# Fitting a two-helix minibinder to an AAA family ATPase

A leucine sits in the middle of a target helix, a greasy spot among charged aspartates, glutamates and arginines. The helix belongs to an AAA family ATPase from Rhizobiaceae, and our starting design is a 64-residue minibinder that lays two helices against it.

Target sequence, possibly one domain of the full protein: MIFVAGLSKSGKTHTLKAAIDGDVDVQHVIASDLLKSSGMSLHPKGIAQIEENQKVLLDRLLCIQVRPNIRLVIDGHFIIENGSNVVDVPEWFFDRLRPSSIIVVDDPSDAFTLRRRDTRFISSSDALVELRLRELDRGSHIARRLGVPLARVNSGDTAAMRSAIASAH

Starting binder: SAAEDRRRTIIEIIRTLVRLARRLARIARRARRNGPTAAARRRIRSIRRQIRFLRRYLRRLLRQ

Predicted structure:
Amino acid sequence: MIFVAGLSKSGKTHTLKAAIDGDVDVQHVIASDLLKSSGMSLHPKGIAQIEENQKVLLDRLLCIQVRPNIRLVIDGHFIIENGSNVVDVPEWFFDRLRPSSIIVVDDPSDAFTLRRRDTRFISSSDALVELRLRELDRGSHIARRLGVPLARVNSGDTAAMRSAIASAH
Amino acid sequence: SAAEDRRRTIIEIIRTLVRLARRLARIARRARRNGPTAAARRRIRSIRRQIRFLRRYLRRLLRQ
């Protein structure tokens, strides 16, 4: 399975949906939707709730069964924003999920900063650059840990996303 | 390409470090003249944390 990551409002889900549009051999699973359907808050109140969310999410993801020719693509994050605090998704989550490939979506544009303004996330230009780089750095760390390839895709680049998914075979 | 991505990331880190260092210096000068506020102290701590992260990441990228 492929793990596709990027910050909230980075255009990750939009770019991914555009890249796989009409592809019946791809199953796209959005981690936040699984958490919501499991009754979990997307605004956890501390480290314990963050860890509980990741346990629930992992259990739901491991229960997904796909036919051998179906590519499972998980849409998630490497870091979790909790107010002004940032928490790494723990290594045990990825050790147990065992993605075979990682894709990180990035958006260096000013438009990305504007999209975050109404979401109570940090919207300072320099702080957002740090968060983008934290997501990429965490993705690189996990890819090295698992011994799997990592691709970087710019938000909105549907062709690059399609190519990255195809190369993950 | 992975090499182009790495180079762009290195450049972005360096640019951000320069901006953060300039901002830190301005806040520190103001605090010396006028006495530090709680808000200024929080901002200084935040900027220093950002700089530490970016310097560590830069070192990892340059090691390759």
């Amino acid at each position: 399975m492929i793990f596709v990551a990027g910050l909230s409002k980075s255009g990750k889900t939009h770019t991914l949906k555009a890249a796989i549009d009409g592809d019946v051999d791809v199953q796209h699973v959005i981690a936040s939707d699984l958490l919501k359907s499991s009754g979990m808050s997307l605004h956890p109140k501390g480290i314990a709730q963050i860890e509980e969310n990741q346990k629930v999410l992992l259990d739901r993801l491991l229960c997904i069964q796909v036919r051998p020719n179906i590519r499972l693509v998980i849409d998630g994050h490497f870091i979790i924003e909790n107010g002004s605090n940032v928490v790494d998704v723990p290594e045990w989550f990825f050790d147990r999920l065992r993605p075979s490939s990682i894709i990180v979506v990035d958006d260096p544009s000013d438009a990305f900063t504007l999209r975050r303004r109404d979401t109570r996330f940090i919207s300072s230009s320099d702080a957002l650059v740090e968060l983008r780089l934290r997501e990429l750095d965490r993705g690189s760390h996990i890819a090295r840990r698992l011994g799997v390839p990592l691709a970087r895709v710019n938000s909105g680049d549907t062709a690059a996303m399609r190519s990255a998914i195809a190369s993950a075979h | 390409s992975a090499a182009e991505d790495r180079r762009r990331t290195i450049i972005e880190i360096i640019r951000t470090l320069v901006r953060l260092a300039r901002r830190l210096a301005r806040i520190a000068r103001r605090a010396r003249r006028n006495g530090p506020t709680a808000a200024a102290r929080r901002r200084i701590r935040s900027i220093r944390r950002q700089i530490r992260f970016l310097r560590r990441y830069l070192r990892r990228l340059l090691r390759q």

That leucine is Leu133, with Val129 one turn away and the acidic Asp126, Glu130 and Asp137 along the same face. Arg152 lies on a nearby strand. Throughout, residues numbered above 100 are the target's, and the rest are the binder's.

All structures and binding effects here are computed, not measured, and could be mistaken. Each variant is built on the best design so far, the template, and compared with it.

## Glu12Gln + Arg19Trp + Phe53Tyr

Under these changes, predicted affinity for the target drops sharply, and no reliable pose emerges. In the template, Glu12 forms a salt bridge with the target's Arg132, Arg19 forms another with Asp126, and Phe53 rests against Glu130, Leu133, Arg134 and Asp137. Glutamine and tryptophan are uncharged, so forfeiting two bridges may be the problem, though tyrosine's extra hydroxyl could also matter.

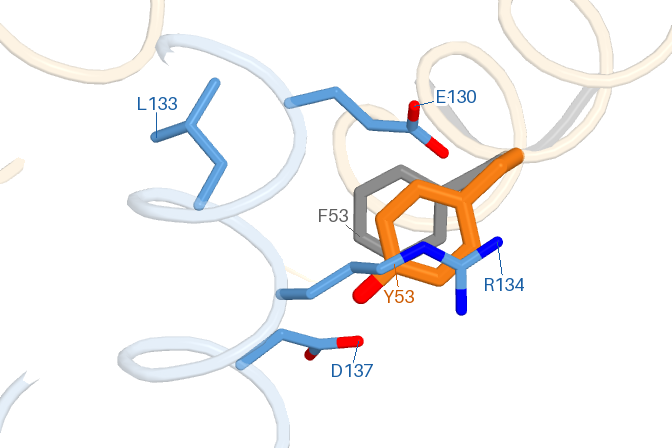
Phe53Tyr overlaid on the template's pose near Glu130, Leu133, Arg134 and Asp137, with the old side chain gray, the new one orange and target residues blue. These views use one predicted model apiece and draw its polar contacts as dashes; the description keeps to bonds found in a majority of the models.

## Glu12Val + Arg23Met + Arg49Thr

Set against the template, this variant is predicted to bind far more weakly. Each change removes a charge that pairs with the target: Glu12 with Arg132, Arg23 with Asp126, and Arg49 with Glu130. Valine might preserve some of Glu12's packing on Val129, but the model finds no convincing placement in which to check. The starting design stays.

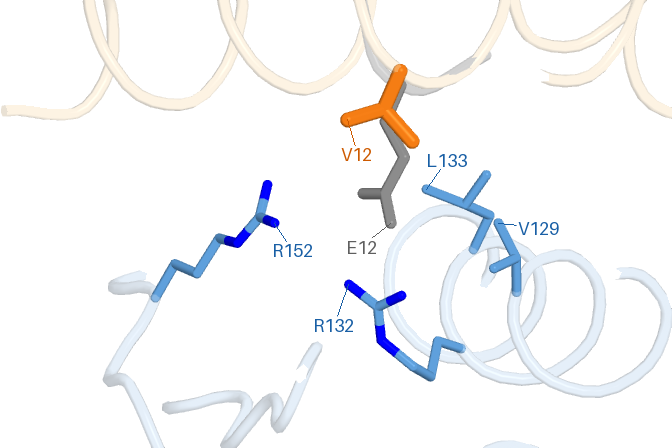
Glu12Val overlaid on the template's pose near Val129 and Arg132.

## Arg23Gln + Arg49Tyr + Tyr57Arg

Following these changes, the binder is expected to hold the target much more weakly, and its position becomes uncertain. The bridges from positions 23 and 49 are given up again, along with the Tyr57 ring that lies on Leu133 and Asp137. An arginine at 57 could in principle pair with Asp137, but nothing suggests that it compensates.

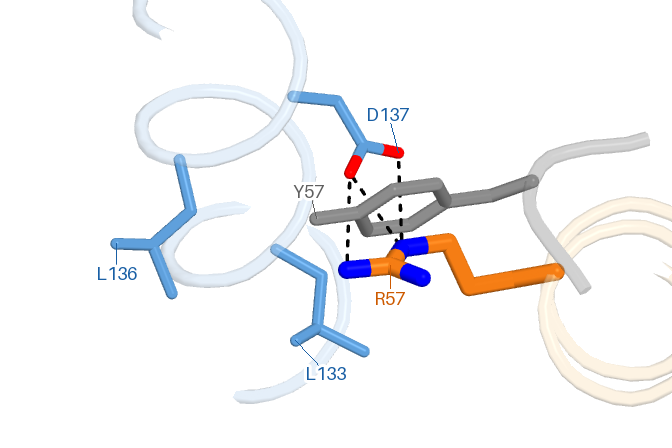
Tyr57Arg with the target's Leu133, Leu136 and Asp137.

## Ile11Ala + Ile51Met + Leu54Phe

What this trio does is boost predicted binding, and all three changes enter the template. Leu54, on the second helix, only grazes Leu133, whereas Phe54 reaches Val129, Glu130 and Leu133. Nearby, Gln50 trades packing against Glu130 for a hydrogen bond to it, while Thr16 eases off Val129 and Phe53 off Asp137.

A broad ring covering the target's nonpolar patch is an appealing explanation. Positions 11 and 51 make no lasting target contact before or after, but they could affect the binder's own fold, so the credit belongs to the set.

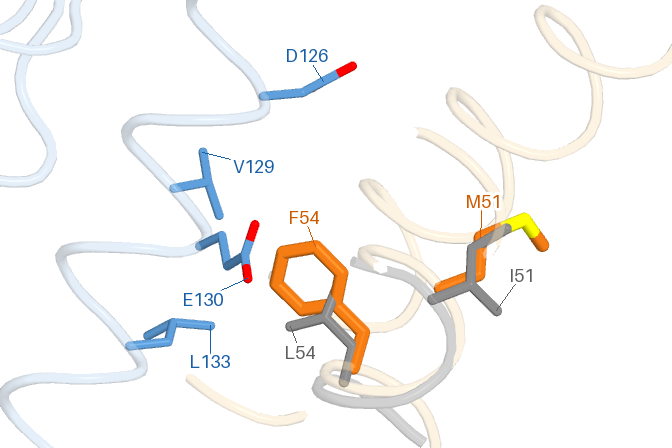
Leu54Phe and Ile51Met with the target's Val129, Glu130 and Leu133.

## Phe54Lys

Under Phe54Lys, computed affinity falls steeply, leaving no trustworthy pose. Lysine might look like a partner for Glu130, but the ring it replaces also covers Val129 and Leu133. This single change suggests that position 54 needs nonpolar bulk more than a charge. Phe54 stays.

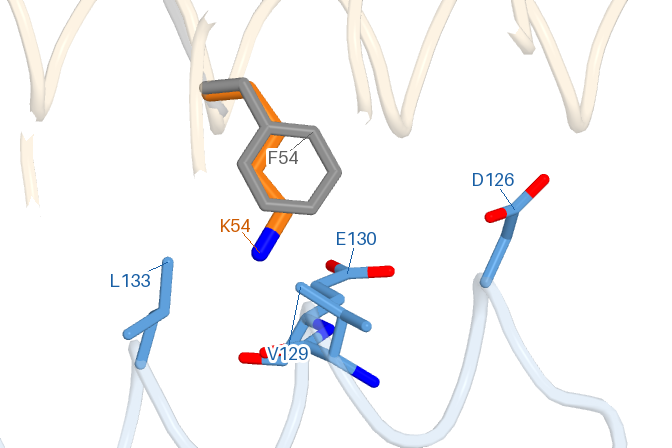
Phe54Lys overlaid on the template's pose near Val129, Glu130 and Leu133.

## Leu20Met + Arg23Ile + Tyr57Phe

Compared with the template, this variant is a far weaker binder in the model, with no settled pose. Two changes look mild: methionine replaces the Leu20 that packs against Asp126, and phenylalanine keeps the ring that meets Leu133 and Asp137. Isoleucine, however, cannot reproduce Arg23's salt bridge to Asp126. That makes it a natural suspect, without clearing the other two.

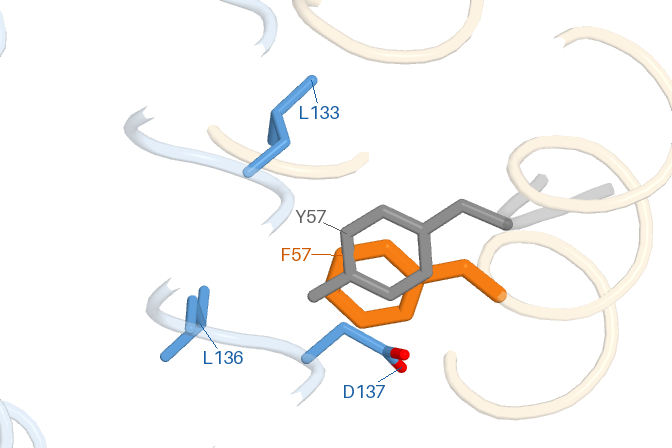
Tyr57Phe with the target's Leu133, Leu136 and Asp137.

## Glu12Lys + Phe53Leu + Arg60Phe

Following these changes, the binder is predicted to bind much more weakly. Lys12 would bring a positive charge toward Arg132, where the template offers a negative one. Leu53 has less surface than the ring it replaces, and Phe60 cannot keep Arg60's bridge to Asp137. With no dependable pose, any of the three could be responsible.

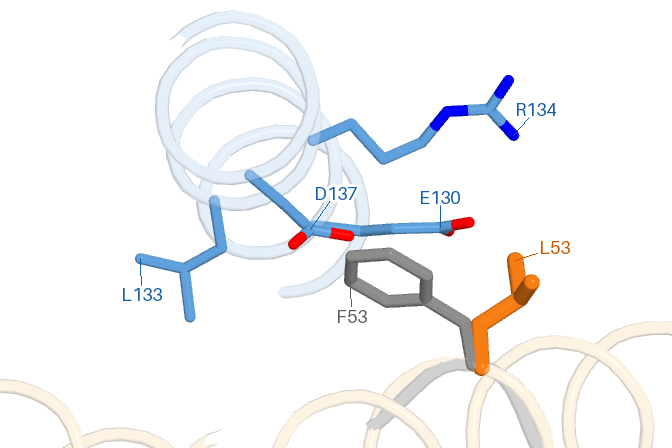
Phe53Leu overlaid on the template's pose near Glu130, Leu133 and Arg134.

## Asp5Glu + Leu20Val + Phe53His

The modelled effect here is a large reduction in binding, with the placement unresolved. Glutamate lengthens the acidic side chain beside Arg152, valine shortens the one against Asp126, and histidine puts a smaller, more polar ring over Leu133. Modest changes at three contact points may add up.

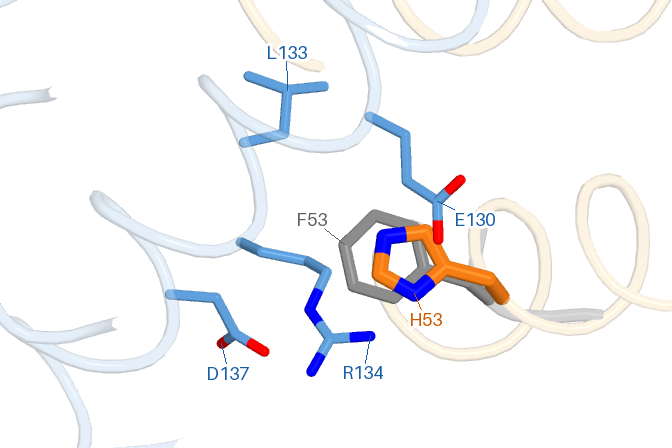
Phe53His overlaid on the template's pose near Glu130, Leu133 and Arg134.

## Asp5Trp + Thr16Asn + Phe53Asp

Under this combination, expected affinity goes far down, and no clear pose is found. Trp5 removes a negative charge next to Arg152, while Asn16 replaces a threonine that only brushes Asp126 and Val129. Asp53 looks especially awkward, since it would set a carboxylate against Leu133, between the acidic Glu130 and Asp137. Its own share of the loss is unknown.

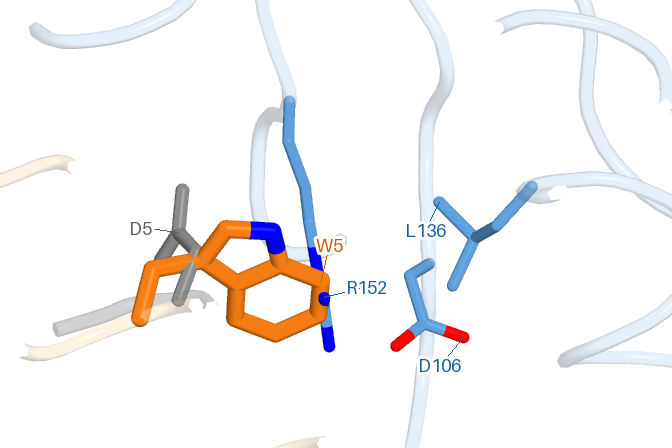
Asp5Trp overlaid on the template's pose near Asp106, Leu136 and Arg152.

## Arg49Met

Next to the template, the Arg49Met variant is predicted to bind far more weakly. Arg49 bridges to Glu130 but also sits near the like-charged Arg134. Methionine removes both the attraction and the repulsion, and makes no lasting contact of its own.

The binder also shifts. Glu12 moves from Val129 to Leu133, Phe53 regains Asp137, and Arg60 approaches the positive Arg144, while Leu20 and Arg23 both lose Asp126. The Glu130 bridge apparently helps hold both helices in register, so Arg49 stays.

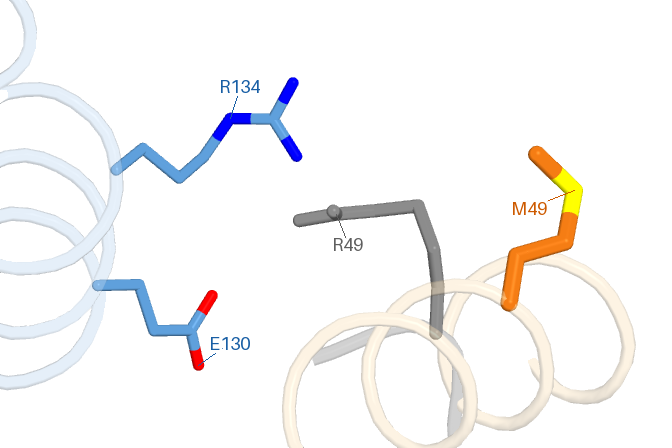
Arg49Met with the target's Glu130 and Arg134.

## Phe53Trp

Following Phe53Trp, the binder is modelled as binding more strongly, and the change joins the template. Tryptophan touches the same Glu130, Leu133 and Arg134 that phenylalanine does, and neighboring Phe54 actually gives up Leu133, so new partners do not explain the gain. The larger ring probably covers the leucine and the nonpolar stems of its charged neighbors more fully.

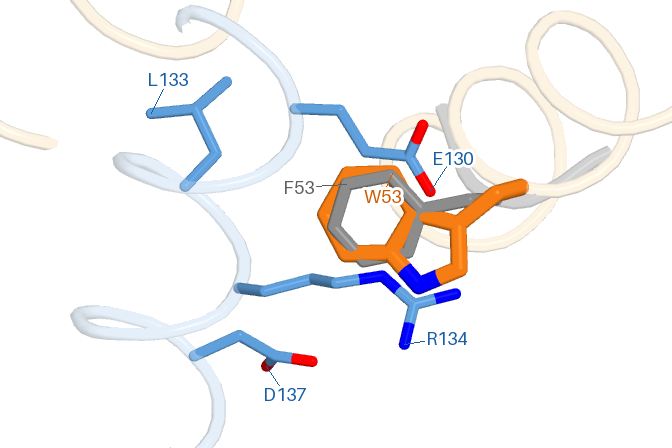
Phe53Trp with the target's Glu130, Leu133, Arg134 and Asp137.

## Ile27Ala + Ala39Gly + Gln50Met

Together, these changes improve computed binding, and all three are carried forward. Gln50's hydrogen bond to Glu130 gives way to Met50 packing on Ala127. A flexible, nonpolar side chain suits alanine's small methyl group, and an exposed hydrogen bond may be worth little when water competes for it. Positions 27 and 39 have no regular target contact in either form, but their contribution cannot be separated from that of Met50.

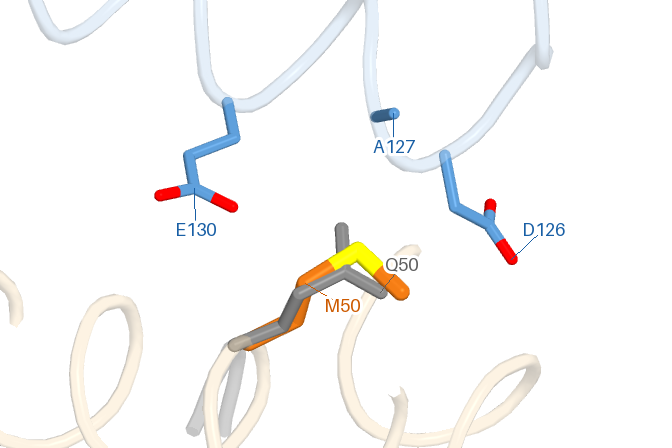
Gln50Met with the target's Asp126, Ala127 and Glu130.

## Arg19Lys

Under Arg19Lys, predicted affinity goes down. The charge is unchanged, yet Arg19 forms a salt bridge with Asp126 and Lys19 hardly reaches it. Arginine's extra length and broad guanidinium group likely let it meet the carboxylate from this point on the first helix. The template keeps Arg19.

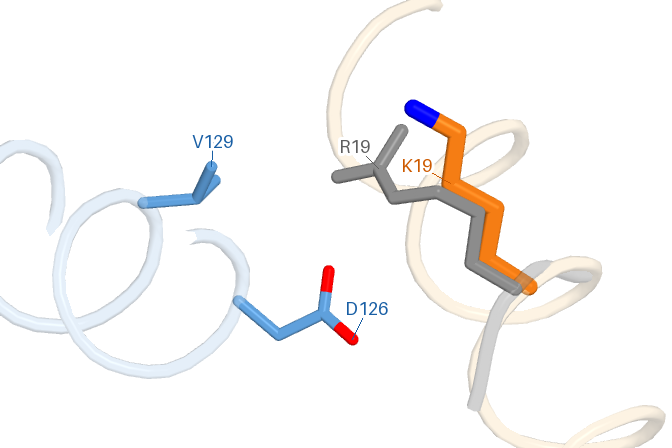
Arg19Lys with the target's Asp126 and Val129.

## Trp53Phe

Against the template, this reversion is expected to bind more weakly. Phe53 still packs on Glu130, Leu133 and Arg134, and Phe54 even recovers its contact with Leu133. The preference for tryptophan therefore holds with Met50 present too, which supports the idea that ring size matters here. Trp53 stays.

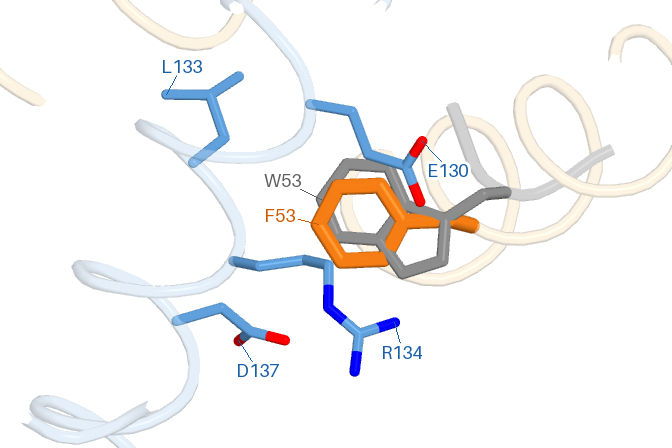
Trp53Phe with the target's Glu130, Leu133, Arg134 and Asp137.

## Asp5Pro + Leu20Val + Phe54His

Following these changes, predicted binding is much weaker, and the binder adopts a different pose. Position 5 leaves Arg152 and just skims Ser163, while Val20 loses the hold that Leu20 has on Asp126. His54 packs against and hydrogen bonds to Arg152, away from Phe54's seat on Val129 and Glu130. As with lysine, a more polar residue at 54 may suit that seat poorly, though proline could also disturb the first helix. None of these changes is kept.

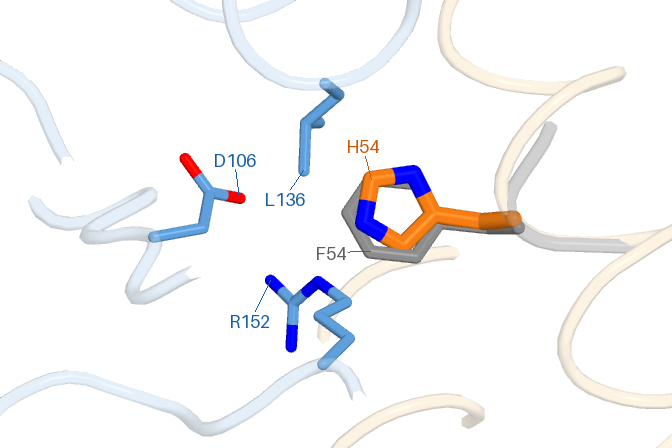
Phe54His near Asp106, Leu136 and Arg152, with the template laid onto the new pose.

## Arg8Trp

What Arg8Trp does is greatly reduce predicted binding, leaving no credible pose. Arg8 lies close to the target's Arg152, so removing its charge might seem helpful, and the contacts do not explain the loss. Tryptophan may be too bulky here, or Arg8 may steady its own helix by pairing with Asp5 or Glu12. It stays in place.

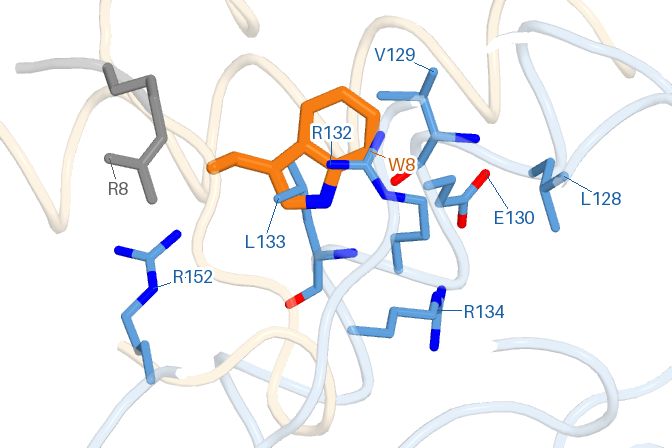
Arg8Trp overlaid on the template's pose near Val129, Arg132, Leu133 and Arg152.

## What the predictions favor at this site

The best design carries Ile11Ala + Ile27Ala + Ala39Gly + Gln50Met + Ile51Met + Phe53Trp + Leu54Phe. It has a confidently modelled interface and is predicted to bind far better than the start.

Final binder: SAAEDRRRTIAEIIRTLVRLARRLARAARRARRNGPTAGARRRIRSIRRMMRWFRRYLRRLLRQ

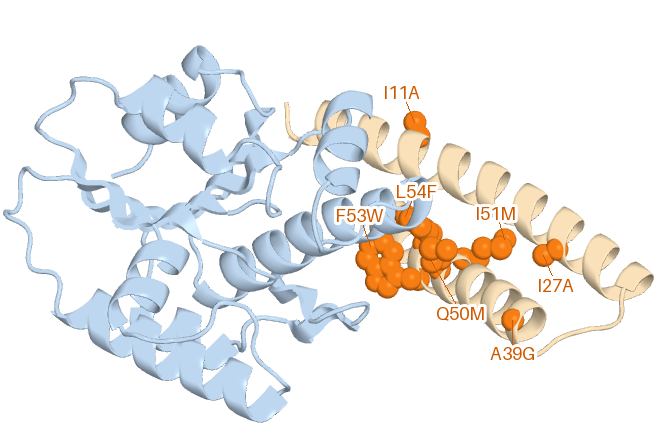
The final complex, with the target pale blue, the binder pale orange and side chains that differ from the start as orange spheres.

The predictions favor large, mostly nonpolar side chains at the center: Trp53 over Leu133, Phe54 on Val129 and Glu130, and Tyr57 on Leu133 and Asp137. Met50 extends the packing to Ala127, though it is only tested alongside other changes. From the first helix, Thr9 and Ile13 also touch Leu133, and Thr16 and Leu20 rest against Asp126.

Around that center, the favored pattern is complementary charge. Arg19 and Arg23 pair with Asp126, Arg49 with Glu130, Arg60 with Asp137, and Glu12 with Arg132, while Asp5 and a hydrogen bond from Thr9 engage Arg152. Single changes support Arg19 and Arg49 directly, and the evidence for the other bridges comes from combinations.

The models argue against a smaller ring at 53, a charge at 54, lysine at 19, and giving up salt bridges for neutral side chains. They also discourage removing an arginine just because it sits near a like charge: both Arg8 and Arg49 are favored over the replacements tried.